# Designing a minibinder against a Clostridium collagen binding domain-containing protein

The target is a collagen binding domain-containing protein from Clostridium, possibly just one domain of it.

Target sequence: MNNPIILPSLPATVSVPVKLISKTGTYDEANKKINWTITVNESGRTIDNAVVTDTIPAGLKLDPETIKVGDTSESADAAAPTTVSYTFTDYATESTFSHSLGKITGPRVIKFSTAVNPEVYNHNNEKDNQYINTAYINGSGILDESGTGKGTPGTGTVPVPTSIISKSGSYDASAVLLPGQLL

Starting binder sequence: MSEEEQELLRDIQQISRRLQQAYLRVASKTSDPEERRRAYEIYEAPDNRYWAEYFRKRREIRRRQRERERQ

Co-folded model of the target and the binder:
Amino acid sequence: MNNPIILPSLPATVSVPVKLISKTGTYDEANKKINWTITVNESGRTIDNAVVTDTIPAGLKLDPETIKVGDTSESADAAAPTTVSYTFTDYATESTFSHSLGKITGPRVIKFSTAVNPEVYNHNNEKDNQYINTAYINGSGILDESGTGKGTPGTGTVPVPTSIISKSGSYDASAVLLPGQLL
Amino acid sequence: MSEEEQELLRDIQQISRRLQQAYLRVASKTSDPEERRRAYEIYEAPDNRYWAEYFRKRREIRRRQRERERQ
Repeated sequence: MNNPIILPSLPATVSVPVKLISKTGTYDEANKKINWTITVNESGRTIDNAVVTDTIPAGLKLDPETIKVGDTSESADAAAPTTVSYTFTDYATESTFSHSLGKITGPRVIKFSTAVNPEVYNHNNEKDNQYINTAYINGSGILDESGTGKGTPGTGTVPVPTSIISKSGSYDASAVLLPGQLL
Repeated sequence: MSEEEQELLRDIQQISRRLQQAYLRVASKTSDPEERRRAYEIYEAPDNRYWAEYFRKRREIRRRQRERERQ
């Protein structure tokens, strides 16, 4: 028996990890809406039975007619609205929607909008007037990074300025005093 | 959450559920922007006013509770 041949190890390829799911949002002040974008599976994994679930914080109300899905940001923008499974949505409680993607072998982009009722300013963050929206991806072979059985999370945080607070010097608190807003 | 606040929330959610269902029935049947705009004004705009009233009342309930706790 000859001595075993020891081959040099192949160089390890190091690449920057691509998130399995990510989320961004943009506040549309004119329409009092936050426009959300979920990006799933940028690395092009094969995922069987892929399901995206989104958790919408209290203070925001889902517009289910704005949910659009595509392979890219551009194709999502051009798509007709997609019907999803969702809870009744309101401004006072957390709500969710979920959408089955089936088998995917490439990226998917989900876009949707949530209304912001001005009377719920600072509901998520007392100091910073921020809304936090978390999406999850689940499917065959996906590790549960949430620890809750929901799958891998991707979180977006959107600041929403309060016009009352931003009017320095000209918005006299003595003229309008709302106890809940001055805590 | 106080019982007063819970009762108020339940009342608003019942109204809002009916308005949302009515809006979705109309909006799901049309892609015409004018039909959707009219449905919004009939159902969603009133829904937003009910929610504004709810949050106003909730702020007052919570203000009274804080004052009682300070006494």

All structures and binding changes here are predicted by a computational model, and none is measured.

## Helix 2 near the target's Ala92

Q: The binder's Tyr54, on helix 2, has no steady contact with the target. What does Y54V do?

A: Predicted binding is reduced, and the model cannot place the variant reliably. Contacts do not explain this, though β-branched valine may suit the helix less well.

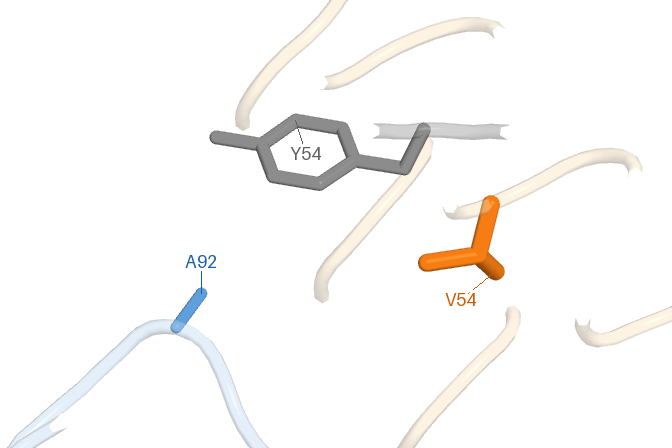
Y54V near the target's Ala92, overlaid on the earlier pose, with the old side chain gray, the new one orange and target residues blue. The close-ups each come from a single predicted structure, whose polar contacts are dashed; the description keeps to bonds found in a majority of the models.

## Around the target's Phe88 and Glu65

Q: On helix 1, the binder's Gln20 rests against the target's Phe88 and Thr89 and hydrogen bonds to the Thr89 backbone. Arg36, on helix 2, forms a salt bridge with the target's Glu65. How does Q20E with R36N fare?

A: Predicted affinity falls, and no dependable pose emerges. Glutamate lacks glutamine's hydrogen bond donor and asparagine cannot form a salt bridge, so either swap could be responsible.

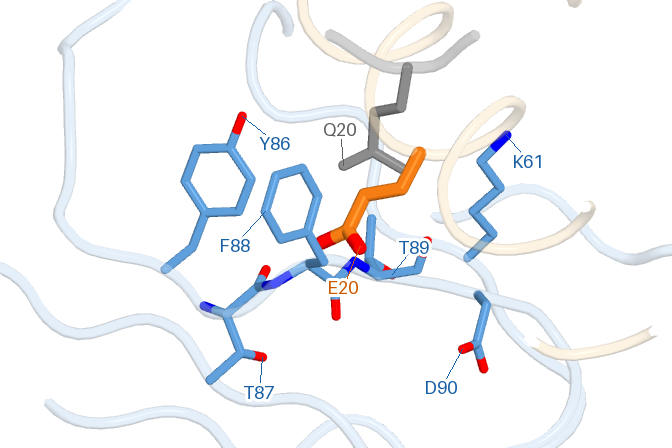
Q20E overlaid on the earlier pose, near the target's Phe88, Thr89 and Asp90.

Q: What if Q20F replaces that same glutamine, while A27Y replaces a helix 1 alanine that only grazes the target's Glu65?

A: The pair is predicted to weaken binding, and the binder's placement becomes uncertain. The added rings may crowd the interface, but their effects cannot be separated. The starting design remains the current lead.

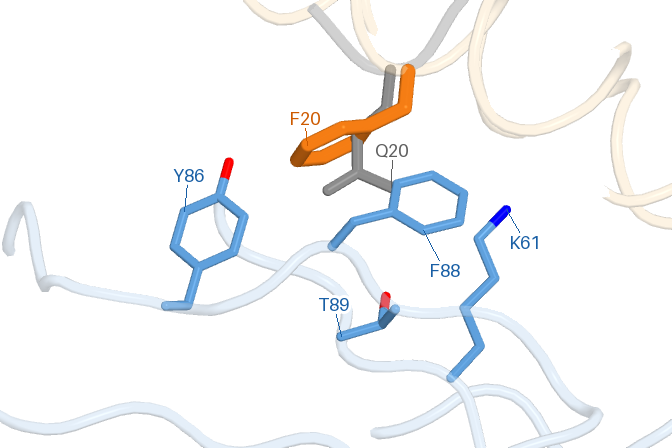
Q20F with the target's Tyr86, Phe88 and Thr89.

Q: The binder's Leu19 on helix 1, and Pro33 and Tyr40 on helix 2, make no lasting target contacts. What follows from L19A, P33K and Y40F?

A: Predicted binding is improved, and this variant becomes the current lead. The pose shifts. Lys33 lies against the target's Pro81 and hydrogen bonds to its backbone, Phe40 covers the target's Asp63, Pro64 and Glu65, and Ala19 stays out of contact. A long lysine plausibly reaches where proline cannot, but this step isolates no single swap.

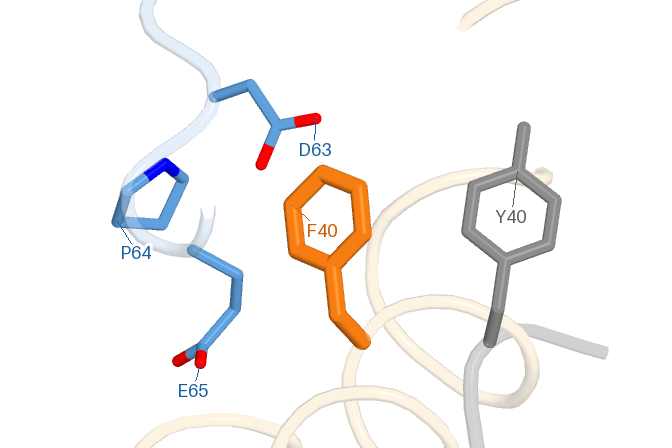
Y40F beside the target's Asp63, Pro64 and Glu65.

Q: The binder's Leu24, on helix 1, sits against the target's Tyr86. How does L24M compare?

A: Predicted binding is essentially unchanged, so the current lead stays. Met24 also meets Tyr86, while the pose shifts and the binder's Lys33 loses its hydrogen bond to the target's Pro81. Either hydrophobic side chain seems adequate here.

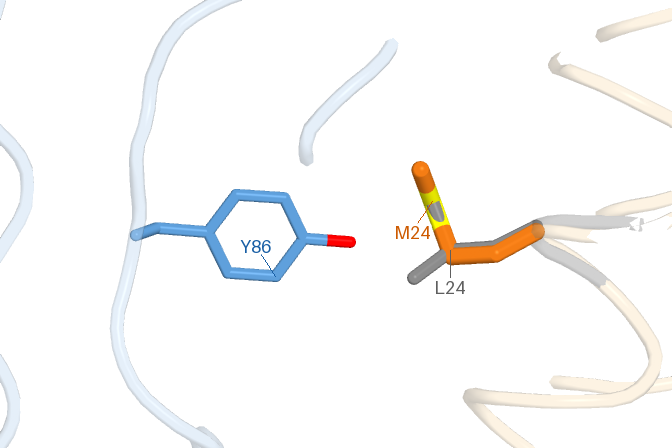
L24M beside the target's Tyr86, with the old binder overlaid on the new pose.

## The target's stretch from Lys61 to Glu65

Q: The binder's Tyr23, on helix 1, contacts the target's Pro64 and Glu65 and hydrogen bonds to the latter. On helix 2, Arg37 and Asp47 form salt bridges with the target's Asp63 and Lys61, respectively. What do Y23N, R37S and D47Q do together?

A: Predicted affinity falls sharply, with no reliable pose. Removing a ring and both charges probably strips away much of the fit to this stretch, though each swap's share is unknown.

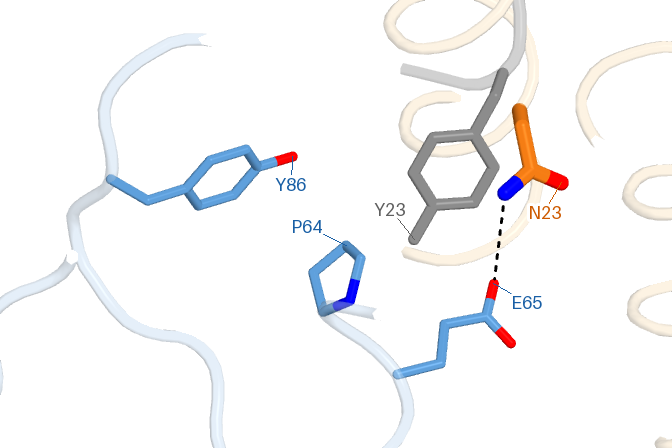
Y23N near the target's Pro64, Glu65 and Tyr86.

Q: The binder's Phe40 lies over the target's Asp63, Pro64 and Glu65. What happens when F40Y restores the starting residue?

A: Predicted affinity rises, and the swap is carried forward. Tyr40 contacts Asp63 and Pro64. No new hydrogen bond accounts for the gain, though a hydroxyl may suit these polar surroundings. The result suggests that the earlier improvement came from L19A, P33K or both.

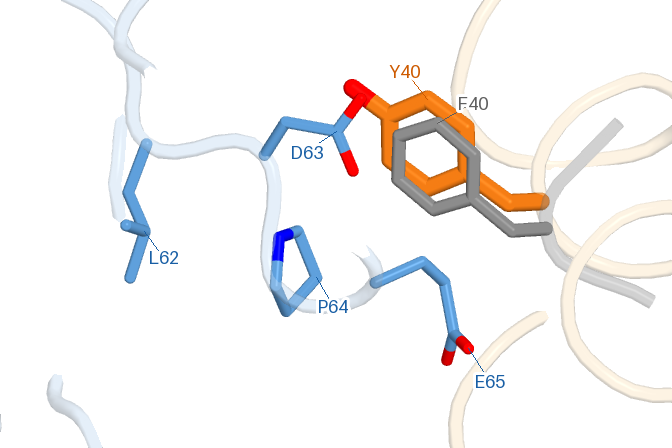
F40Y with the target's Leu62, Asp63, Pro64 and Glu65.

Q: The binder's Ser16, on helix 1, touches the target's Phe88. Arg36 lies against the target's Glu65, pairs with its charge and hydrogen bonds to Thr83, while Arg49 on helix 2 has no steady partner. What is the effect of S16T, R36K and R49N?

A: Predicted binding is greatly reduced, and the model finds no convincing arrangement. Lysine keeps the charge but may not span Glu65 and Thr83 as arginine's broad guanidinium group does. Threonine and asparagine also favor helices relatively poorly, so the cause remains open.

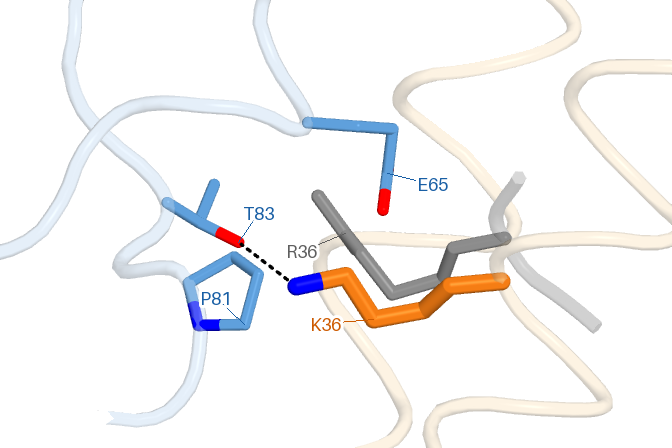
R36K near the target's Glu65, Pro81 and Thr83.

## Around the target's Tyr91 and Pro118

Q: On helix 2, the binder's Asn48 contacts and hydrogen bonds to the target's Tyr91, and Ala52 just brushes the target's Glu119. How does N48R with A52M fare?

A: These swaps are predicted to strengthen binding, and both join the current lead. Arg48 keeps the hydrogen bond to Tyr91 and adds another to the backbone of the target's Val116. Arg48, Met52 and the binder's existing Phe55 all now meet the target's Pro118. Longer side chains probably help by covering the proline's nonpolar ring, although neither swap is tested alone.

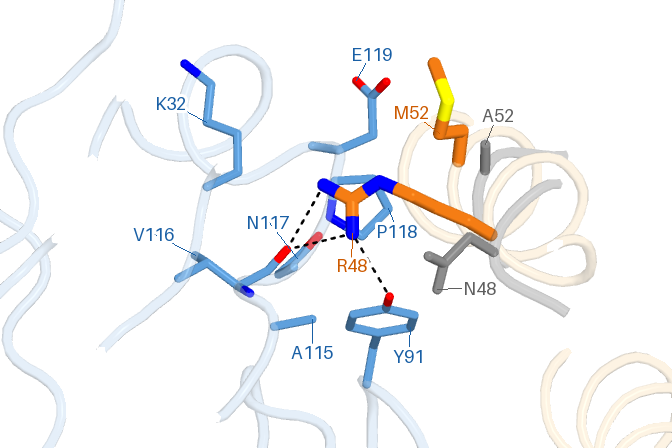
N48R and A52M with the target's Tyr91, Val116, Pro118 and Glu119.

Q: The binder's Gln20 now rests on the target's Phe88, and Arg48 engages the target's Tyr91, Val116 and Pro118. What comes of Q20F with R48D?

A: Predicted affinity drops steeply, and the pose cannot be trusted. Aspartate is probably too short to reproduce arginine's contacts, and Phe20 may fit poorly against Phe88.

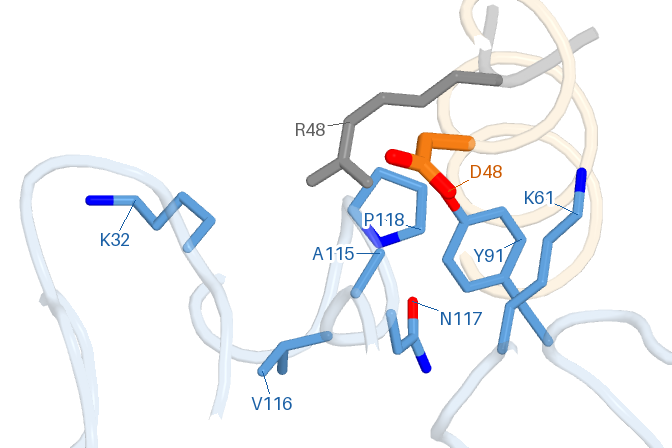
R48D overlaid on the earlier pose, near the target's Lys61, Tyr91, Val116 and Pro118.

## Helix 2 opposite the target's Asp63 to Glu65

Q: The binder's Tyr40 covers the target's Asp63 and Pro64. What does Y40V do?

A: This swap is predicted to weaken binding greatly, leaving no well-defined pose. Valine likely offers too little surface to replace the ring, and it may also disfavor the helix.

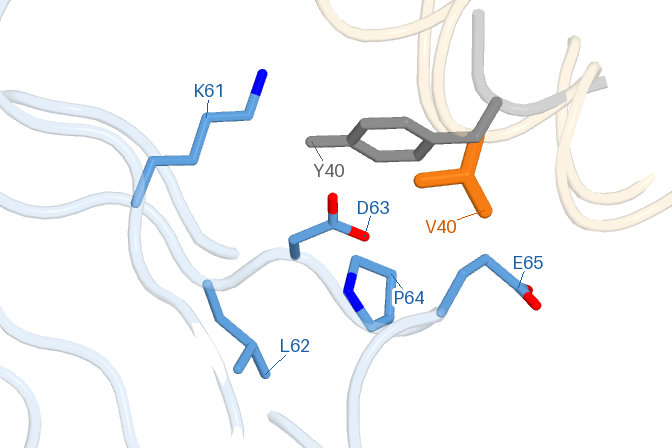
Y40V overlaid on the earlier pose, beside the target's Asp63 and Pro64.

Q: Next along the helix, the binder's Glu41 has no regular contact with the target. What about E41D?

A: Predicted binding is about the same, and the swap is not kept. Asp41 also stays out of contact, which may explain the tolerance. The pose shifts: the binder's Tyr40 gains a hydrogen bond to the backbone of the target's Leu62, while Phe55 leaves the target's Pro118.

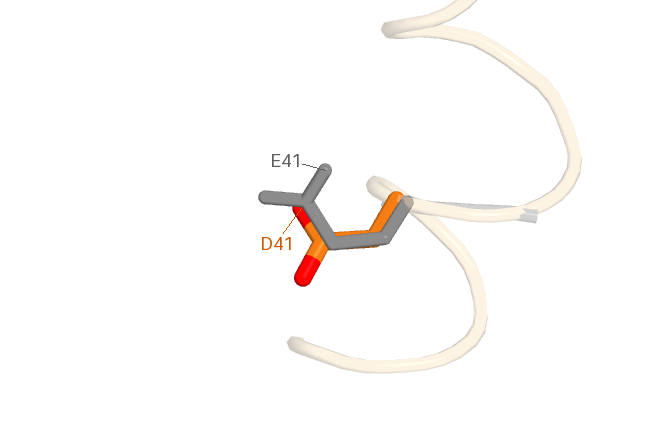
E41D, with no target residue close enough to be drawn.

Q: With the binder's Tyr40 still against the target's Asp63 and Pro64, what does Y40F alone do?

A: Predicted affinity falls. Phe40 touches the same residues, so the contacts do not explain the difference. Taken together, the single swaps here suggest that the ring provides the main support and the hydroxyl adds something further.

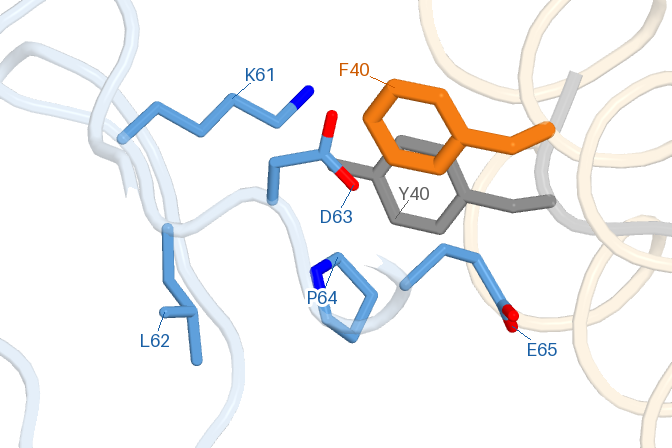
Y40F beside the target's Leu62, Asp63 and Pro64.

Q: The binder's Arg36 makes its salt bridge with the target's Glu65 and its hydrogen bond to Thr83. How does R36M fare?

A: Predicted binding is reduced by a wide margin, and the binder has no reliable placement. Methionine is long but can replace neither interaction. This isolated swap points to the importance of arginine's charged tip, consistent with the losses in steps containing R36N and R36K.

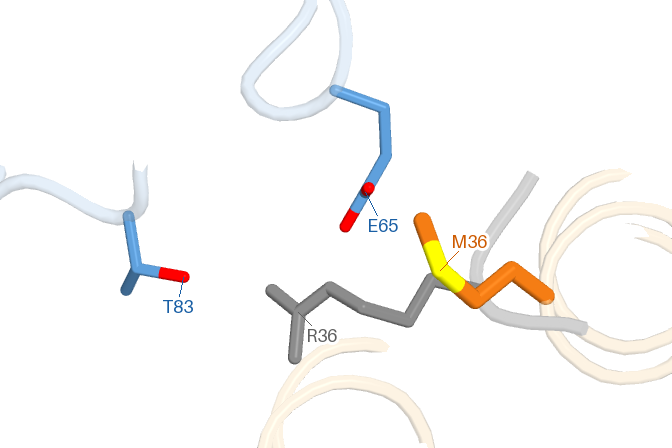
R36M overlaid on the earlier pose, near the target's Glu65 and Thr83.

## Both helices and the target's Tyr86 to Tyr91

Q: The binder's Gln20 meets the target's Phe88, Leu24 only skims Tyr86, and Arg48 reaches Tyr91, Val116 and Pro118. What do Q20F, L24A and R48D do together?

A: Predicted affinity falls a long way, with the pose unresolved. Q20F and R48D give a large loss without L24A too, so this says little about position 24, except that shrinking it does not rescue the pair.

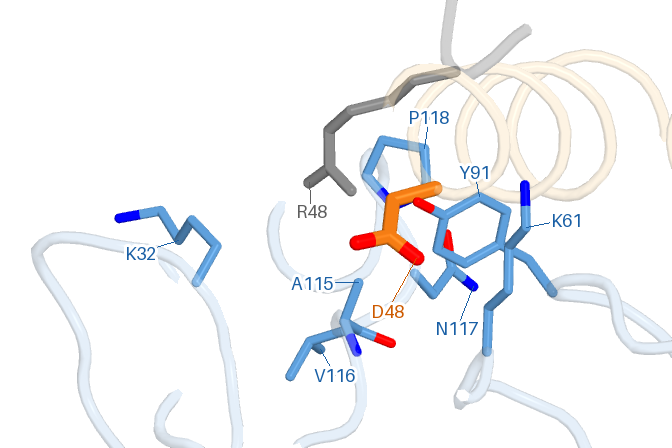
R48D overlaid on the earlier pose, with the target's Tyr91, Val116 and Pro118.

Q: The binder's Tyr23 contacts the target's Pro64 and hydrogen bonds to Glu65. Phe55, on helix 2, nestles among the target's Tyr91, Ala92, Asn117, Pro118 and Glu119. What follows from Y23V with F55H?

A: The combination is predicted to weaken binding severely, and no credible pose is found. Valine gives up the ring and hydroxyl, while histidine is smaller and more polar than phenylalanine. Either could undermine the fit.

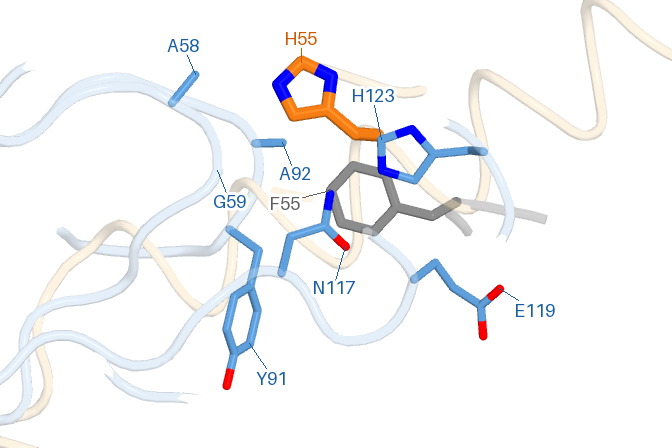
F55H overlaid on the earlier pose, near the target's Tyr91, Ala92, Asn117 and Glu119.

Q: The binder's Glu44, on helix 2, lies along the target's Lys61 and forms a salt bridge with it. Arg48 still engages the target's Tyr91, Val116 and Pro118. What do E44M and R48D do?

A: Predicted binding is reduced, and the current lead stays. In a shifted pose, Met44 hardly reaches Lys61, and Asp48 takes up a salt bridge with it while contacting and hydrogen bonding to Tyr91. Position 48 loses Val116 and Pro118, and the binder's Phe55 also loses Pro118, which may explain the decline. Since a pose survives with Asp48 here, Q20F may contribute to the larger losses when it accompanies R48D.

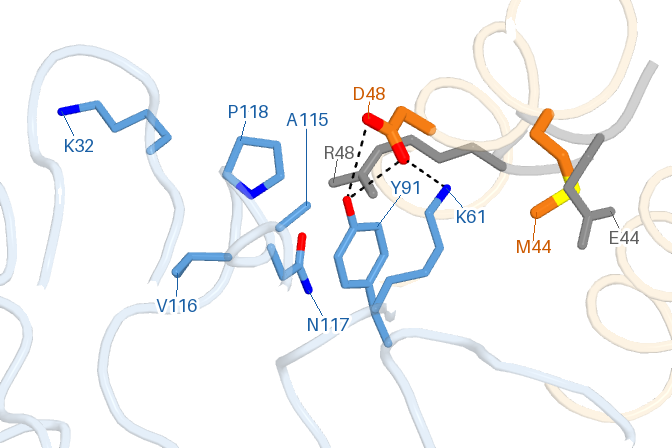
R48D and E44M with the target's Lys61, Tyr91, Val116 and Pro118.

## What this target wants from a binder

The best design carries L19A, P33K, N48R and A52M, with Tyr40 restored. Its modelled interface is well defined, and its predicted binding is greatly improved over the start.

Final binder sequence: MSEEEQELLRDIQQISRRAQQAYLRVASKTSDKEERRRAYEIYEAPDRRYWMEYFRKRREIRRRQRERERQ

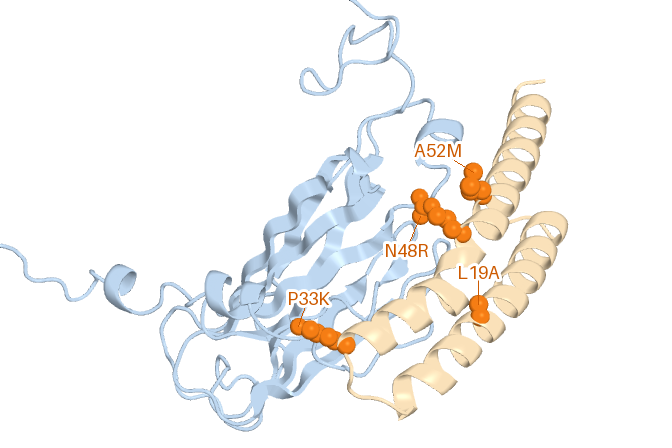
The whole final complex, with the target pale blue, the binder pale orange and side chains that differ from the start as orange spheres.

The clearest evidence comes from single swaps. The predictions favor arginine at binder position 36, facing the target's Glu65 and Thr83, and tyrosine at 40, over the target's Asp63 and Pro64. They also favor keeping the binder's Tyr54, although it has no steady contact in the starting design.

Combined swaps support matching charges: the binder's Arg37 with the target's Asp63, and Glu44 and Asp47 with the target's Lys61. They also favor the binder's Tyr23 beside the target's Pro64 and Glu65, Gln20 against the target's Phe88, and Lys33 at the target's Pro81. Around the target's Tyr91 and Pro118, the preferred binder residues are a long hydrogen bond donor at 48, methionine at 52 and phenylalanine at 55.

Other modelled contacts are never varied. The binder's Gln13 hydrogen bonds to the target's Asp90, Arg17 rests on Phe88, Trp51 covers Asp90 to Ala92, and Arg59 pairs with Glu119.

The predictions tolerate conservative swaps at binder positions 24 and 41. They argue against removing the charge at 36, putting valine at 40 or 54, and the tested combinations containing phenylalanine at 20 or aspartate at 48.